Researcher: The target is a Pseudomonas mRNA interferase toxin of the RelE/StbE family: MFKIQTTEQFRADFRLQLSRGPDLAAFKDVVRHLEKQLPLPPRHCDGQLVGAPGRWCCLVSYDWWLIYQCDIRAGAITLEQTGPHSYLFE

The starting design is an antibody Fv, numbered sequentially along each chain: VH: QVQLVQSGAEVKKPGASVKVSCKGSGYTFTDRYIHWVRQAPGQRLEWIGEINPEISKAKYNQKFKGRVTLTVDISASTAYMELSSLRSEDTAVYYCARIGEEDLGLIWGQGTLVTVSS VL: DVVMTQSPLSLPVTPGEPASISCRSSQSLKEYLGVMLLNWYLQKPGQSPQLLIYGASNRASGVPDRFSGSGSGTDFTLKISRVEAEDVGVYYCMQLWESPWTFGQGTKVEIK

Modelled complex:
Amino acid sequence: MFKIQTTEQFRADFRLQLSRGPDLAAFKDVVRHLEKQLPLPPRHCDGQLVGAPGRWCCLVSYDWWLIYQCDIRAGAITLEQTGPHSYLFE
Amino acid sequence: QVQLVQSGAEVKKPGASVKVSCKGSGYTFTDRYIHWVRQAPGQRLEWIGEINPEISKAKYNQKFKGRVTLTVDISASTAYMELSSLRSEDTAVYYCARIGEEDLGLIWGQGTLVTVSS
Amino acid sequence: DVVMTQSPLSLPVTPGEPASISCRSSQSLKEYLGVMLLNWYLQKPGQSPQLLIYGASNRASGVPDRFSGSGSGTDFTLKISRVEAEDVGVYYCMQLWESPWTFGQGTKVEIK
Repeated sequence: MFKIQTTEQFRADFRLQLSRGPDLAAFKDVVRHLEKQLPLPPRHCDGQLVGAPGRWCCLVSYDWWLIYQCDIRAGAITLEQTGPHSYLFE
Repeated sequence: QVQLVQSGAEVKKPGASVKVSCKGSGYTFTDRYIHWVRQAPGQRLEWIGEINPEISKAKYNQKFKGRVTLTVDISASTAYMELSSLRSEDTAVYYCARIGEEDLGLIWGQGTLVTVSS
Repeated sequence: DVVMTQSPLSLPVTPGEPASISCRSSQSLKEYLGVMLLNWYLQKPGQSPQLLIYGASNRASGVPDRFSGSGSGTDFTLKISRVEAEDVGVYYCMQLWESPWTFGQGTKVEIK
């Protein structure tokens, strides 16, 4: 089981995203897959960020993206940013 | 300032339907889900469901699934809750609400009394 | 569903004295990624509910410091250090941990 860590930026992003009213169950499921090192189902569109080795991006639910770092040596997933596509990439 | 203003009180007979409106102002209507909650006399608050107004996607408390329909009219910044096959135990005040940005607390409409009587 | 159970259900209080309200959840409400998903509301007579406490322990904007919240896991408490006449109404705890969102039965605070 990988350890789940969060950054200050993620925690701020997460509260803002929760204020939209999104499906928290989908987020919990994504985190559970990451903890267990299970492949995310294709609907989550998991992929590495271009030009950012070790950093990944996946779709939690409609217009809710998660950026995370996977450190296999430390056995840790660090949740770095989350939110709408426009917030994260524009 | 954020406001949710609901339609007026309704009196209905058993078996009928009711549609309550909730107009949002003071924010971008599609940025926040609209939640619906009811309170029967002397009883606790019950969450009915939610709708994402951007894509008109609703999720329902299983207790009400099959009888409740949540919809939106984005151009009017208005959400609707329709409850069908009314029974006397559906007599309640129905609230719309949205989540606040900093505190994740609900910002409530003024409530709509629906009375179901024969 | 997570069941929220409040006690007492009725709380007559002399003005100026403290009040304490308990809320228990049927499942542990753990802080999830830095967010505690437990709120307290006051519904004054004839009004919609209004937020008092969010995240189990944080006062909402404009709420007097005589209100405080505490707790974690399954046990949560709202305290009023000195009850005032304006504090009458029904107090509810609410969980946002999982759908459906659920509320306690309410605690009616009255001046005696």

How does it sit?

Modeller: The structures and shifts in binding described here are all predicted, not measured. Residues without a chain label are the target's. Light-chain Y32, L33 and V35 cover a hydrophobic patch around F14 and F27. The heavy-chain loops meet the stretch from S19 to D23 and reach Y62.

Researcher: Heavy-chain Y33 lies against R20, G21 and P22. Light-chain Y32 touches F14, L24, F27 and K28, and light-chain G34 grazes R11 and R15. Can heavy-chain Y33D with light-chain Y32V/G34L out-bind the start?

Modeller: No, it is predicted to fall far short, with no reliable placement. Losing two aromatic rings may strip away too much packing.

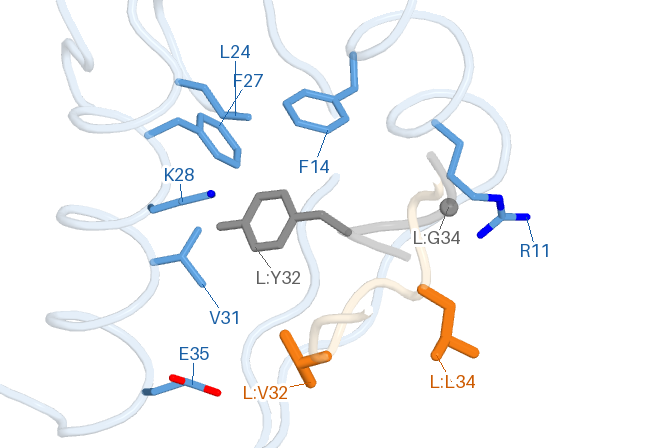
Light-chain Y32V/G34L overlaid on the earlier pose, with old side chains gray, new ones orange, and target residues including R11, F14 and F27 blue. Only one of the repeated predictions is pictured each time, with dashes for its possible hydrogen bonds; a bond that most other predictions lack is treated as absent in the text.

Researcher: Heavy-chain D103 brushes R15. Which way does heavy-chain D103W shift affinity, alongside light-chain Y32M on the hydrophobic patch?

Modeller: Predicted affinity drops steeply. Tryptophan reaches F14, R15 and L18, but methionine misses L24, and light-chain V35 loses F14. The bulky ring may disturb neighbouring packing.

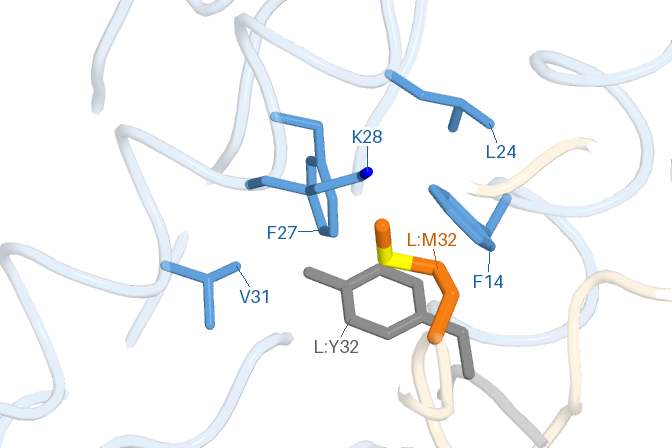
Light-chain Y32M beside F14, L24, F27 and K28.

Researcher: Heavy-chain R32 hydrogen-bonds to the S19 backbone and rests on R20, while heavy-chain E101 skims R15 and S19. Does the heavy-chain R32L/E101Y mutant bind more tightly?

Modeller: No, far less tightly in the prediction, and its pose is uncertain. Leucine's side chain cannot hydrogen-bond, which may contribute.

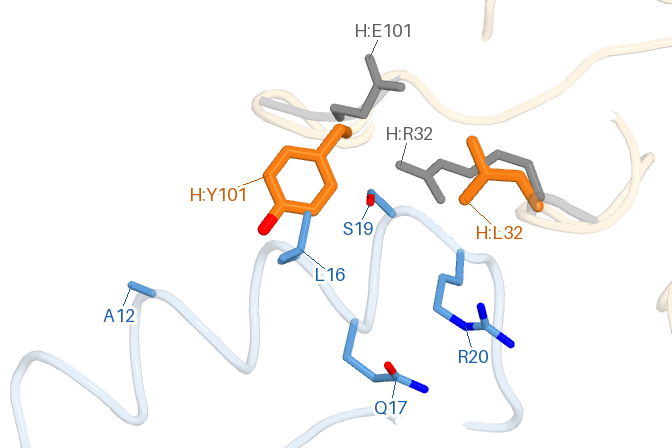
Heavy-chain R32L/E101Y overlaid on the earlier pose near L16, S19 and R20.

Researcher: Is heavy-chain R32Q/G100Y favourable, replacing that arginine and a glycine that just reaches S19?

Modeller: No, it is modelled as unfavourable. Glutamine loses the S19 hydrogen bond, and tyrosine finds no lasting contact that might compensate.

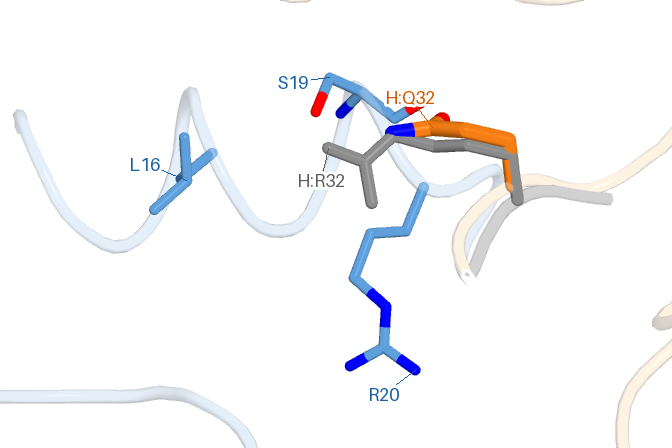
Heavy-chain R32Q beside L16, S19 and R20.

Researcher: Heavy-chain H35 grazes G21, and heavy-chain L104 rests on L18 and S19. Can heavy-chain H35T/L104M, with light-chain G34E near R11, out-bind the start?

Modeller: No, computed binding falls short. Glutamate gains an R11 salt bridge and a backbone hydrogen bond to R15, but threonine leaves G21 and methionine loses S19. Those losses may outweigh the new bonds.

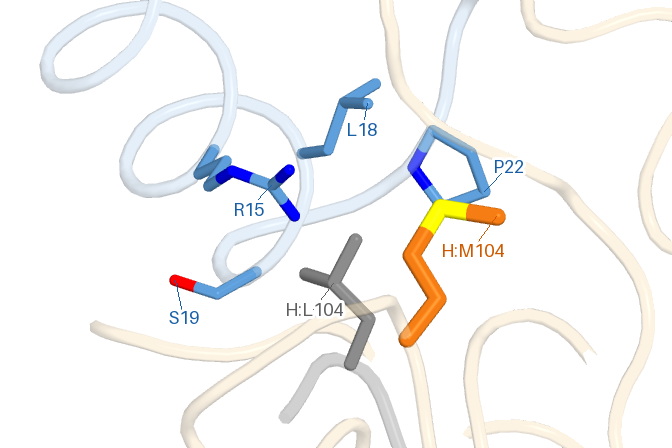
Heavy-chain L104M beside L18 and S19.

Researcher: Take the tyrosines on R20 and the hydrophobic patch again. Where does affinity go with heavy-chain Y33N and light-chain Y32L?

Modeller: It is expected to drop. Asparagine hydrogen-bonds to the G21 backbone but gives up the ring's packing, while leucine keeps the patch without K28. The smaller side chains probably cover too little.

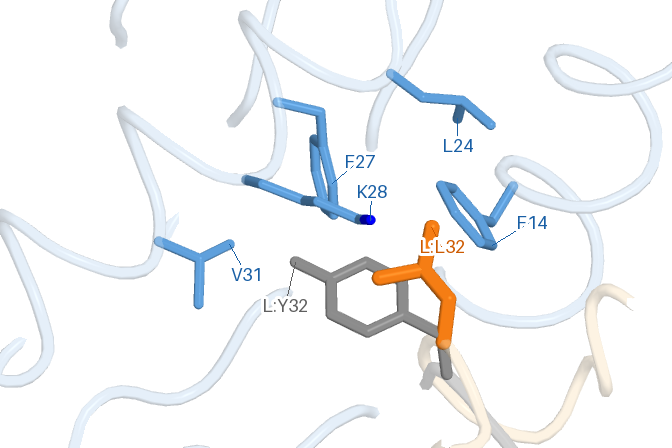
Light-chain Y32L beside F14, L24, F27 and K28.

Researcher: Does heavy-chain L104Y, at L18 and S19, with light-chain Y32V on the patch, tighten binding?

Modeller: No, predicted binding is much weaker, without a dependable pose. Tyrosine might crowd its site while valine leaves a gap.

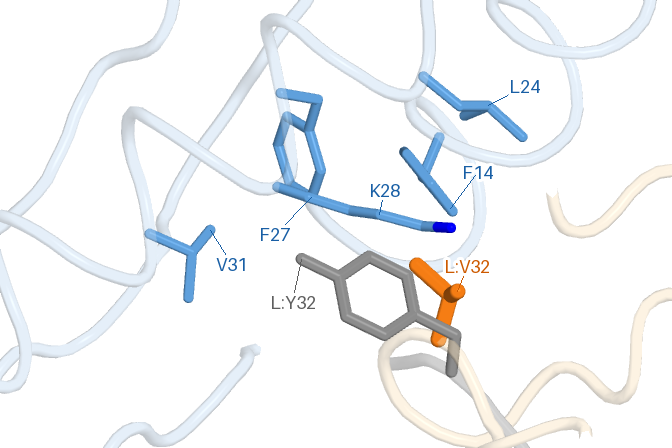
Light-chain Y32V near F14, F27 and K28.

Researcher: Heavy-chain I99 touches S19, and light-chain W97 holds K28 through packing and a backbone hydrogen bond. Is heavy-chain I99Y with light-chain Y32I/W97D favourable?

Modeller: No, it is computed to be strongly unfavourable. No clear pose emerges, though removing both rings around K28 is a plausible cause.

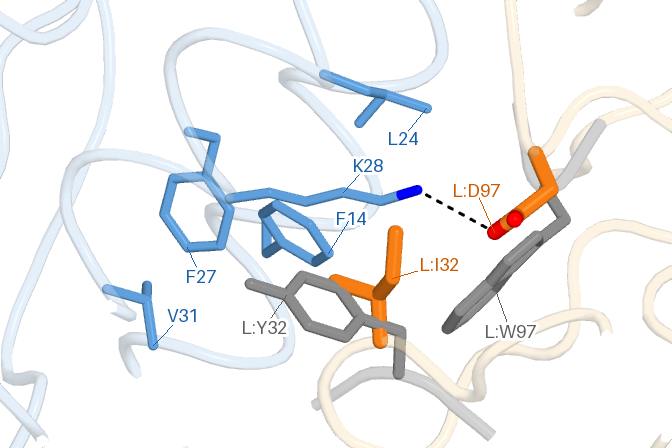
Light-chain Y32I/W97D near F14, F27 and K28.

Researcher: Light-chain L33 nestles among T6, F10, F14, F27 and L79. Light-chain L37 skims L18 and L24, and heavy-chain D31 brushes R20. Can heavy-chain D31Y with light-chain L33S/L37F out-bind the start?

Modeller: No, it is predicted to fall far behind and cannot be placed reliably. Serine is probably too small and polar for that greasy pocket.

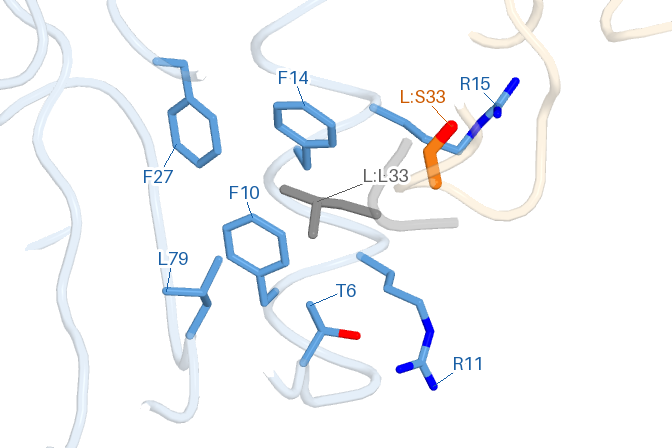
Light-chain L33S overlaid on the earlier pose near F10, F14, F27 and L79.

Researcher: Which way does affinity move with light-chain L33N in that pocket and heavy-chain L104P at L18 and S19?

Modeller: Sharply downward in the prediction, again with an uncertain pose. Burying an amide is likely costly, and proline may distort the heavy-chain loop.

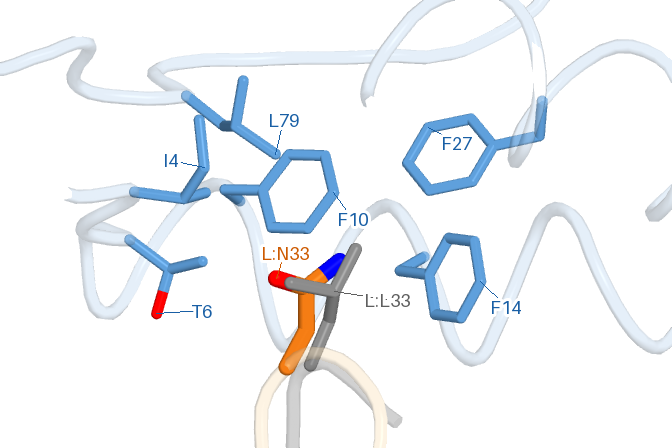
Light-chain L33N near F10, F14, F27 and L79.

Researcher: Heavy-chain R32H/K57E replaces the arginine on S19 and R20, plus a lysine with no steady contact. Does it bind more tightly?

Modeller: Yes, modelled binding is tighter, and this becomes the working design. Histidine keeps the S19 backbone bond, and heavy-chain E101 gains L16. A compact hydrogen-bonding ring may suit this site, but the charge reversal could also matter.

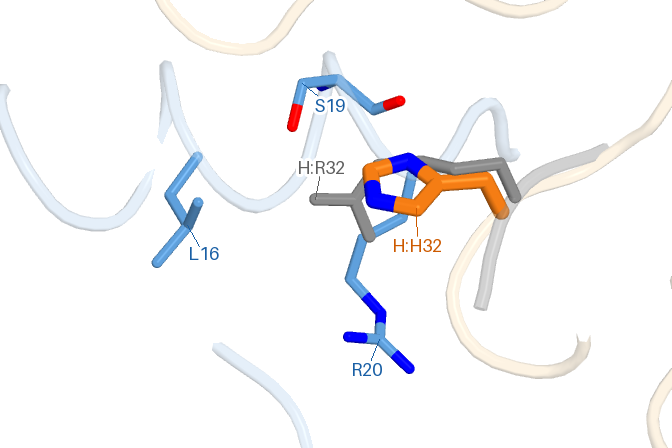
Heavy-chain R32H beside L16, S19 and R20.

Researcher: Heavy-chain E54 lies on Y62, near the like-charged D63, and heavy-chain G100 grazes S19. Is heavy-chain E54R/G100K favourable?

Modeller: No, the prediction is unfavourable. Arginine keeps Y62 but forms no salt bridge with D63, and lysine hardly reaches S19. The contacts do not explain the decline.

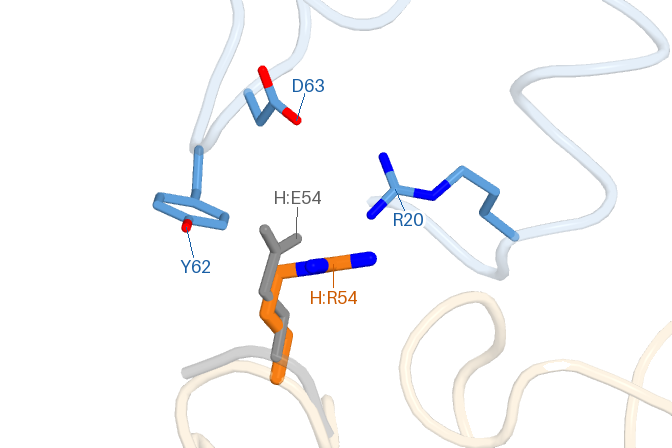
Heavy-chain E54R beside R20, Y62 and D63.

Researcher: Heavy-chain D31 now forms a salt bridge with R20, while light-chain L29 has no stable target contact. Can heavy-chain D31E with light-chain L29I out-bind the working design?

Modeller: Yes, it is predicted to, and both changes carry forward. Yet glutamate only brushes R20 and isoleucine stays off the target, so the contacts leave the gain unexplained.

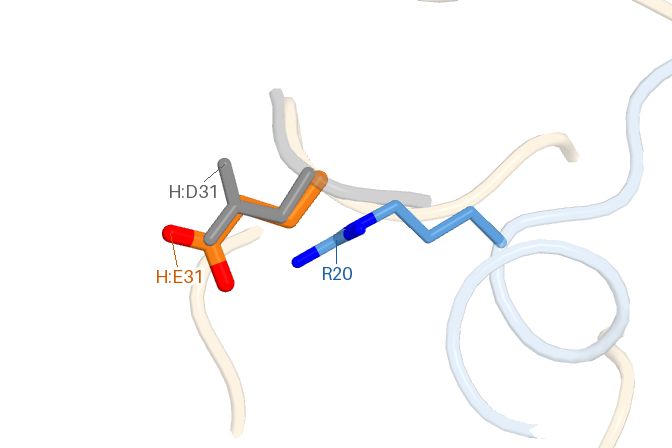
Heavy-chain D31E beside R20.

Researcher: Heavy-chain I55 rests on Y62, heavy-chain G100 skims S19, and light-chain E98 grazes K28. How does heavy-chain I55L/G100S with light-chain E98D shift affinity?

Modeller: Computed affinity falls. Aspartate gains a K28 salt bridge and leucine keeps Y62, but heavy-chain E54 loses its packing there. That loss, or giving up glycine's flexibility, may be responsible.

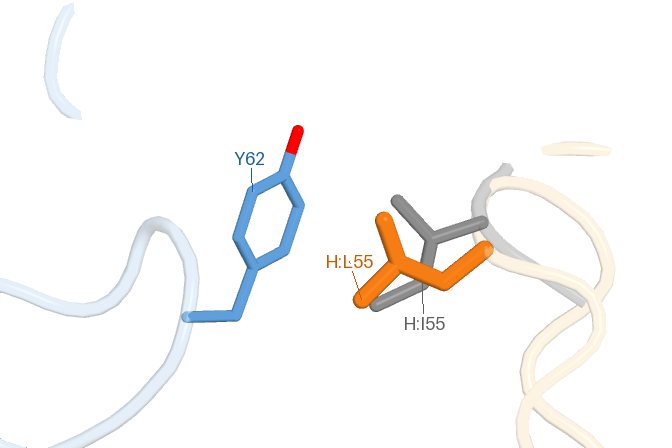
Heavy-chain I55L beside Y62.

Researcher: Light-chain V35 touches F14 and L18. Does light-chain V35I, with heavy-chain I55W at Y62, bind more tightly?

Modeller: No, it is expected to bind far less tightly. Isoleucine trades L18 for R15. Tryptophan keeps Y62, but heavy-chain E54 loses it and heavy-chain Y33 loses P22, suggesting the added bulk displaces neighbours.

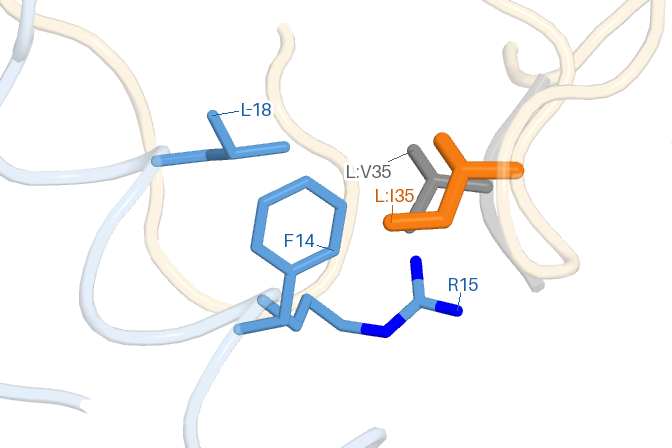
Light-chain V35I beside F14, R15 and L18.

Researcher: Heavy-chain E50 just reaches G21 and D23, heavy-chain D103 now lacks steady contact, and light-chain L96 brushes L24. Is heavy-chain E50S/D103N with light-chain L96E favourable?

Modeller: Yes, it is modelled as favourable and becomes the working design. None of the new residues holds the target, but heavy-chain H35 settles against G21. Removing a negative charge near D23 may help, though no change is isolated.

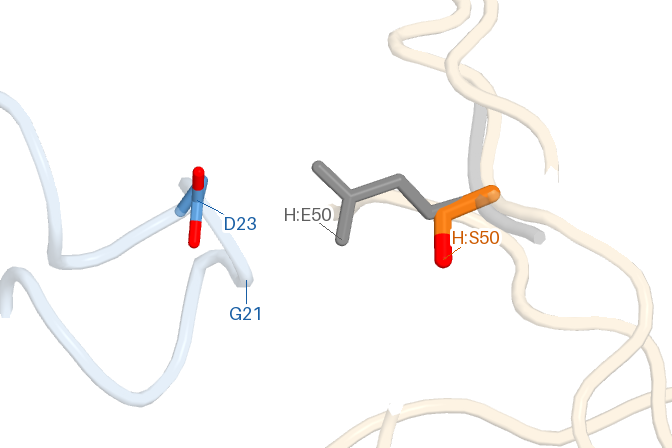
Heavy-chain E50S near G21 and D23.

Researcher: Heavy-chain H32 holds S19 and R20, heavy-chain E101 rests on S19, and light-chain G34 makes a backbone hydrogen bond to R15. Can heavy-chain H32D/E101Y with light-chain G34Q out-bind the working design?

Modeller: No, predicted binding falls far short, with no trustworthy pose. Disturbing the S19 and R15 contacts together may be too costly.

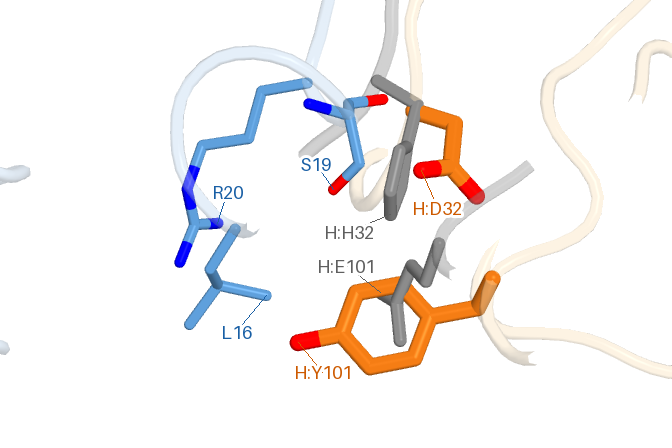
Heavy-chain H32D/E101Y overlaid on the earlier pose near L16, S19 and R20.

Researcher: Heavy-chain E54 hydrogen-bonds to Y62, light-chain L37 skims L24, and heavy-chain H32 still holds S19 and R20. Which way does heavy-chain H32Q/E54V with light-chain L37I move affinity?

Modeller: Far downward, as computed. Glutamine keeps the S19 bond without packing against R20, valine touches Y62 without hydrogen-bonding, and isoleucine leaves L24. Light-chain L33 also loses L79 and light-chain G34 its R15 bond, so scattered losses probably add up.

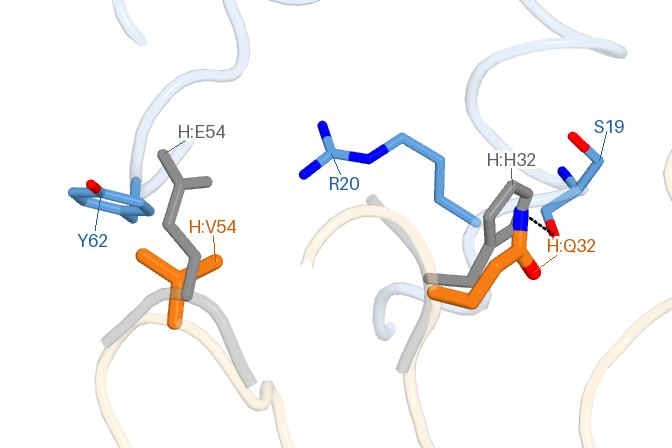
Heavy-chain H32Q/E54V beside S19, R20 and Y62.

Researcher: Which design is best overall?

Modeller: The one carrying heavy-chain D31E/R32H/E50S/K57E/D103N and light-chain L29I/L96E, which has a confidently modelled interface and far better predicted binding than the start: VH: QVQLVQSGAEVKKPGASVKVSCKGSGYTFTEHYIHWVRQAPGQRLEWIGSINPEISEAKYNQKFKGRVTLTVDISASTAYMELSSLRSEDTAVYYCARIGEENLGLIWGQGTLVTVSS VL: DVVMTQSPLSLPVTPGEPASISCRSSQSIKEYLGVMLLNWYLQKPGQSPQLLIYGASNRASGVPDRFSGSGSGTDFTLKISRVEAEDVGVYYCMQEWESPWTFGQGTKVEIK

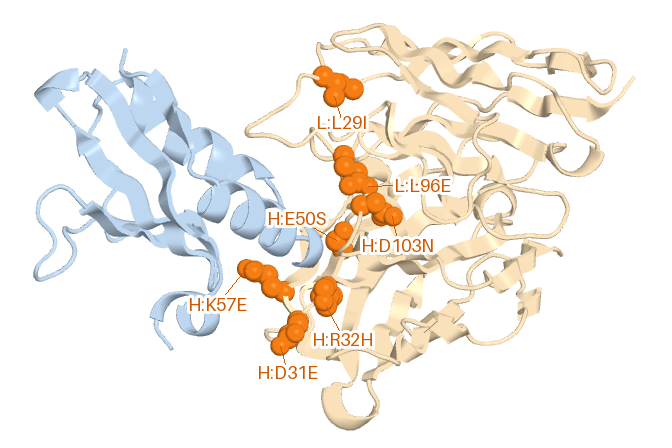
The whole final complex, with the target pale blue, the binder pale orange and the changed side chains as orange spheres.

Researcher: What does this target want from a binder?

Modeller: The predictions favour hydrophobic cover around F10, F14, L18 and F27, supplied by light-chain Y32, L33 and V35, with aromatic light-chain W97 against K28. They also favour hydrogen bonds to the S19 and R20 backbone from heavy-chain H32 and Y33, with aliphatic heavy-chain I99 and L104 alongside. Heavy-chain K59 supplies a positive charge for D23, while heavy-chain E54 and I55 offer Y62 a hydrogen bond and packing.

Every mutant combines changes, so lessons about single positions remain inferences. The predicted gains come mostly from the periphery, with the core preserved. Avoid polar residues at light-chain 33, losing the ring at light-chain 32, replacing heavy-chain G100 or light-chain G34, and adding large aromatics where packing already exists. A new salt bridge does not ensure better predicted binding.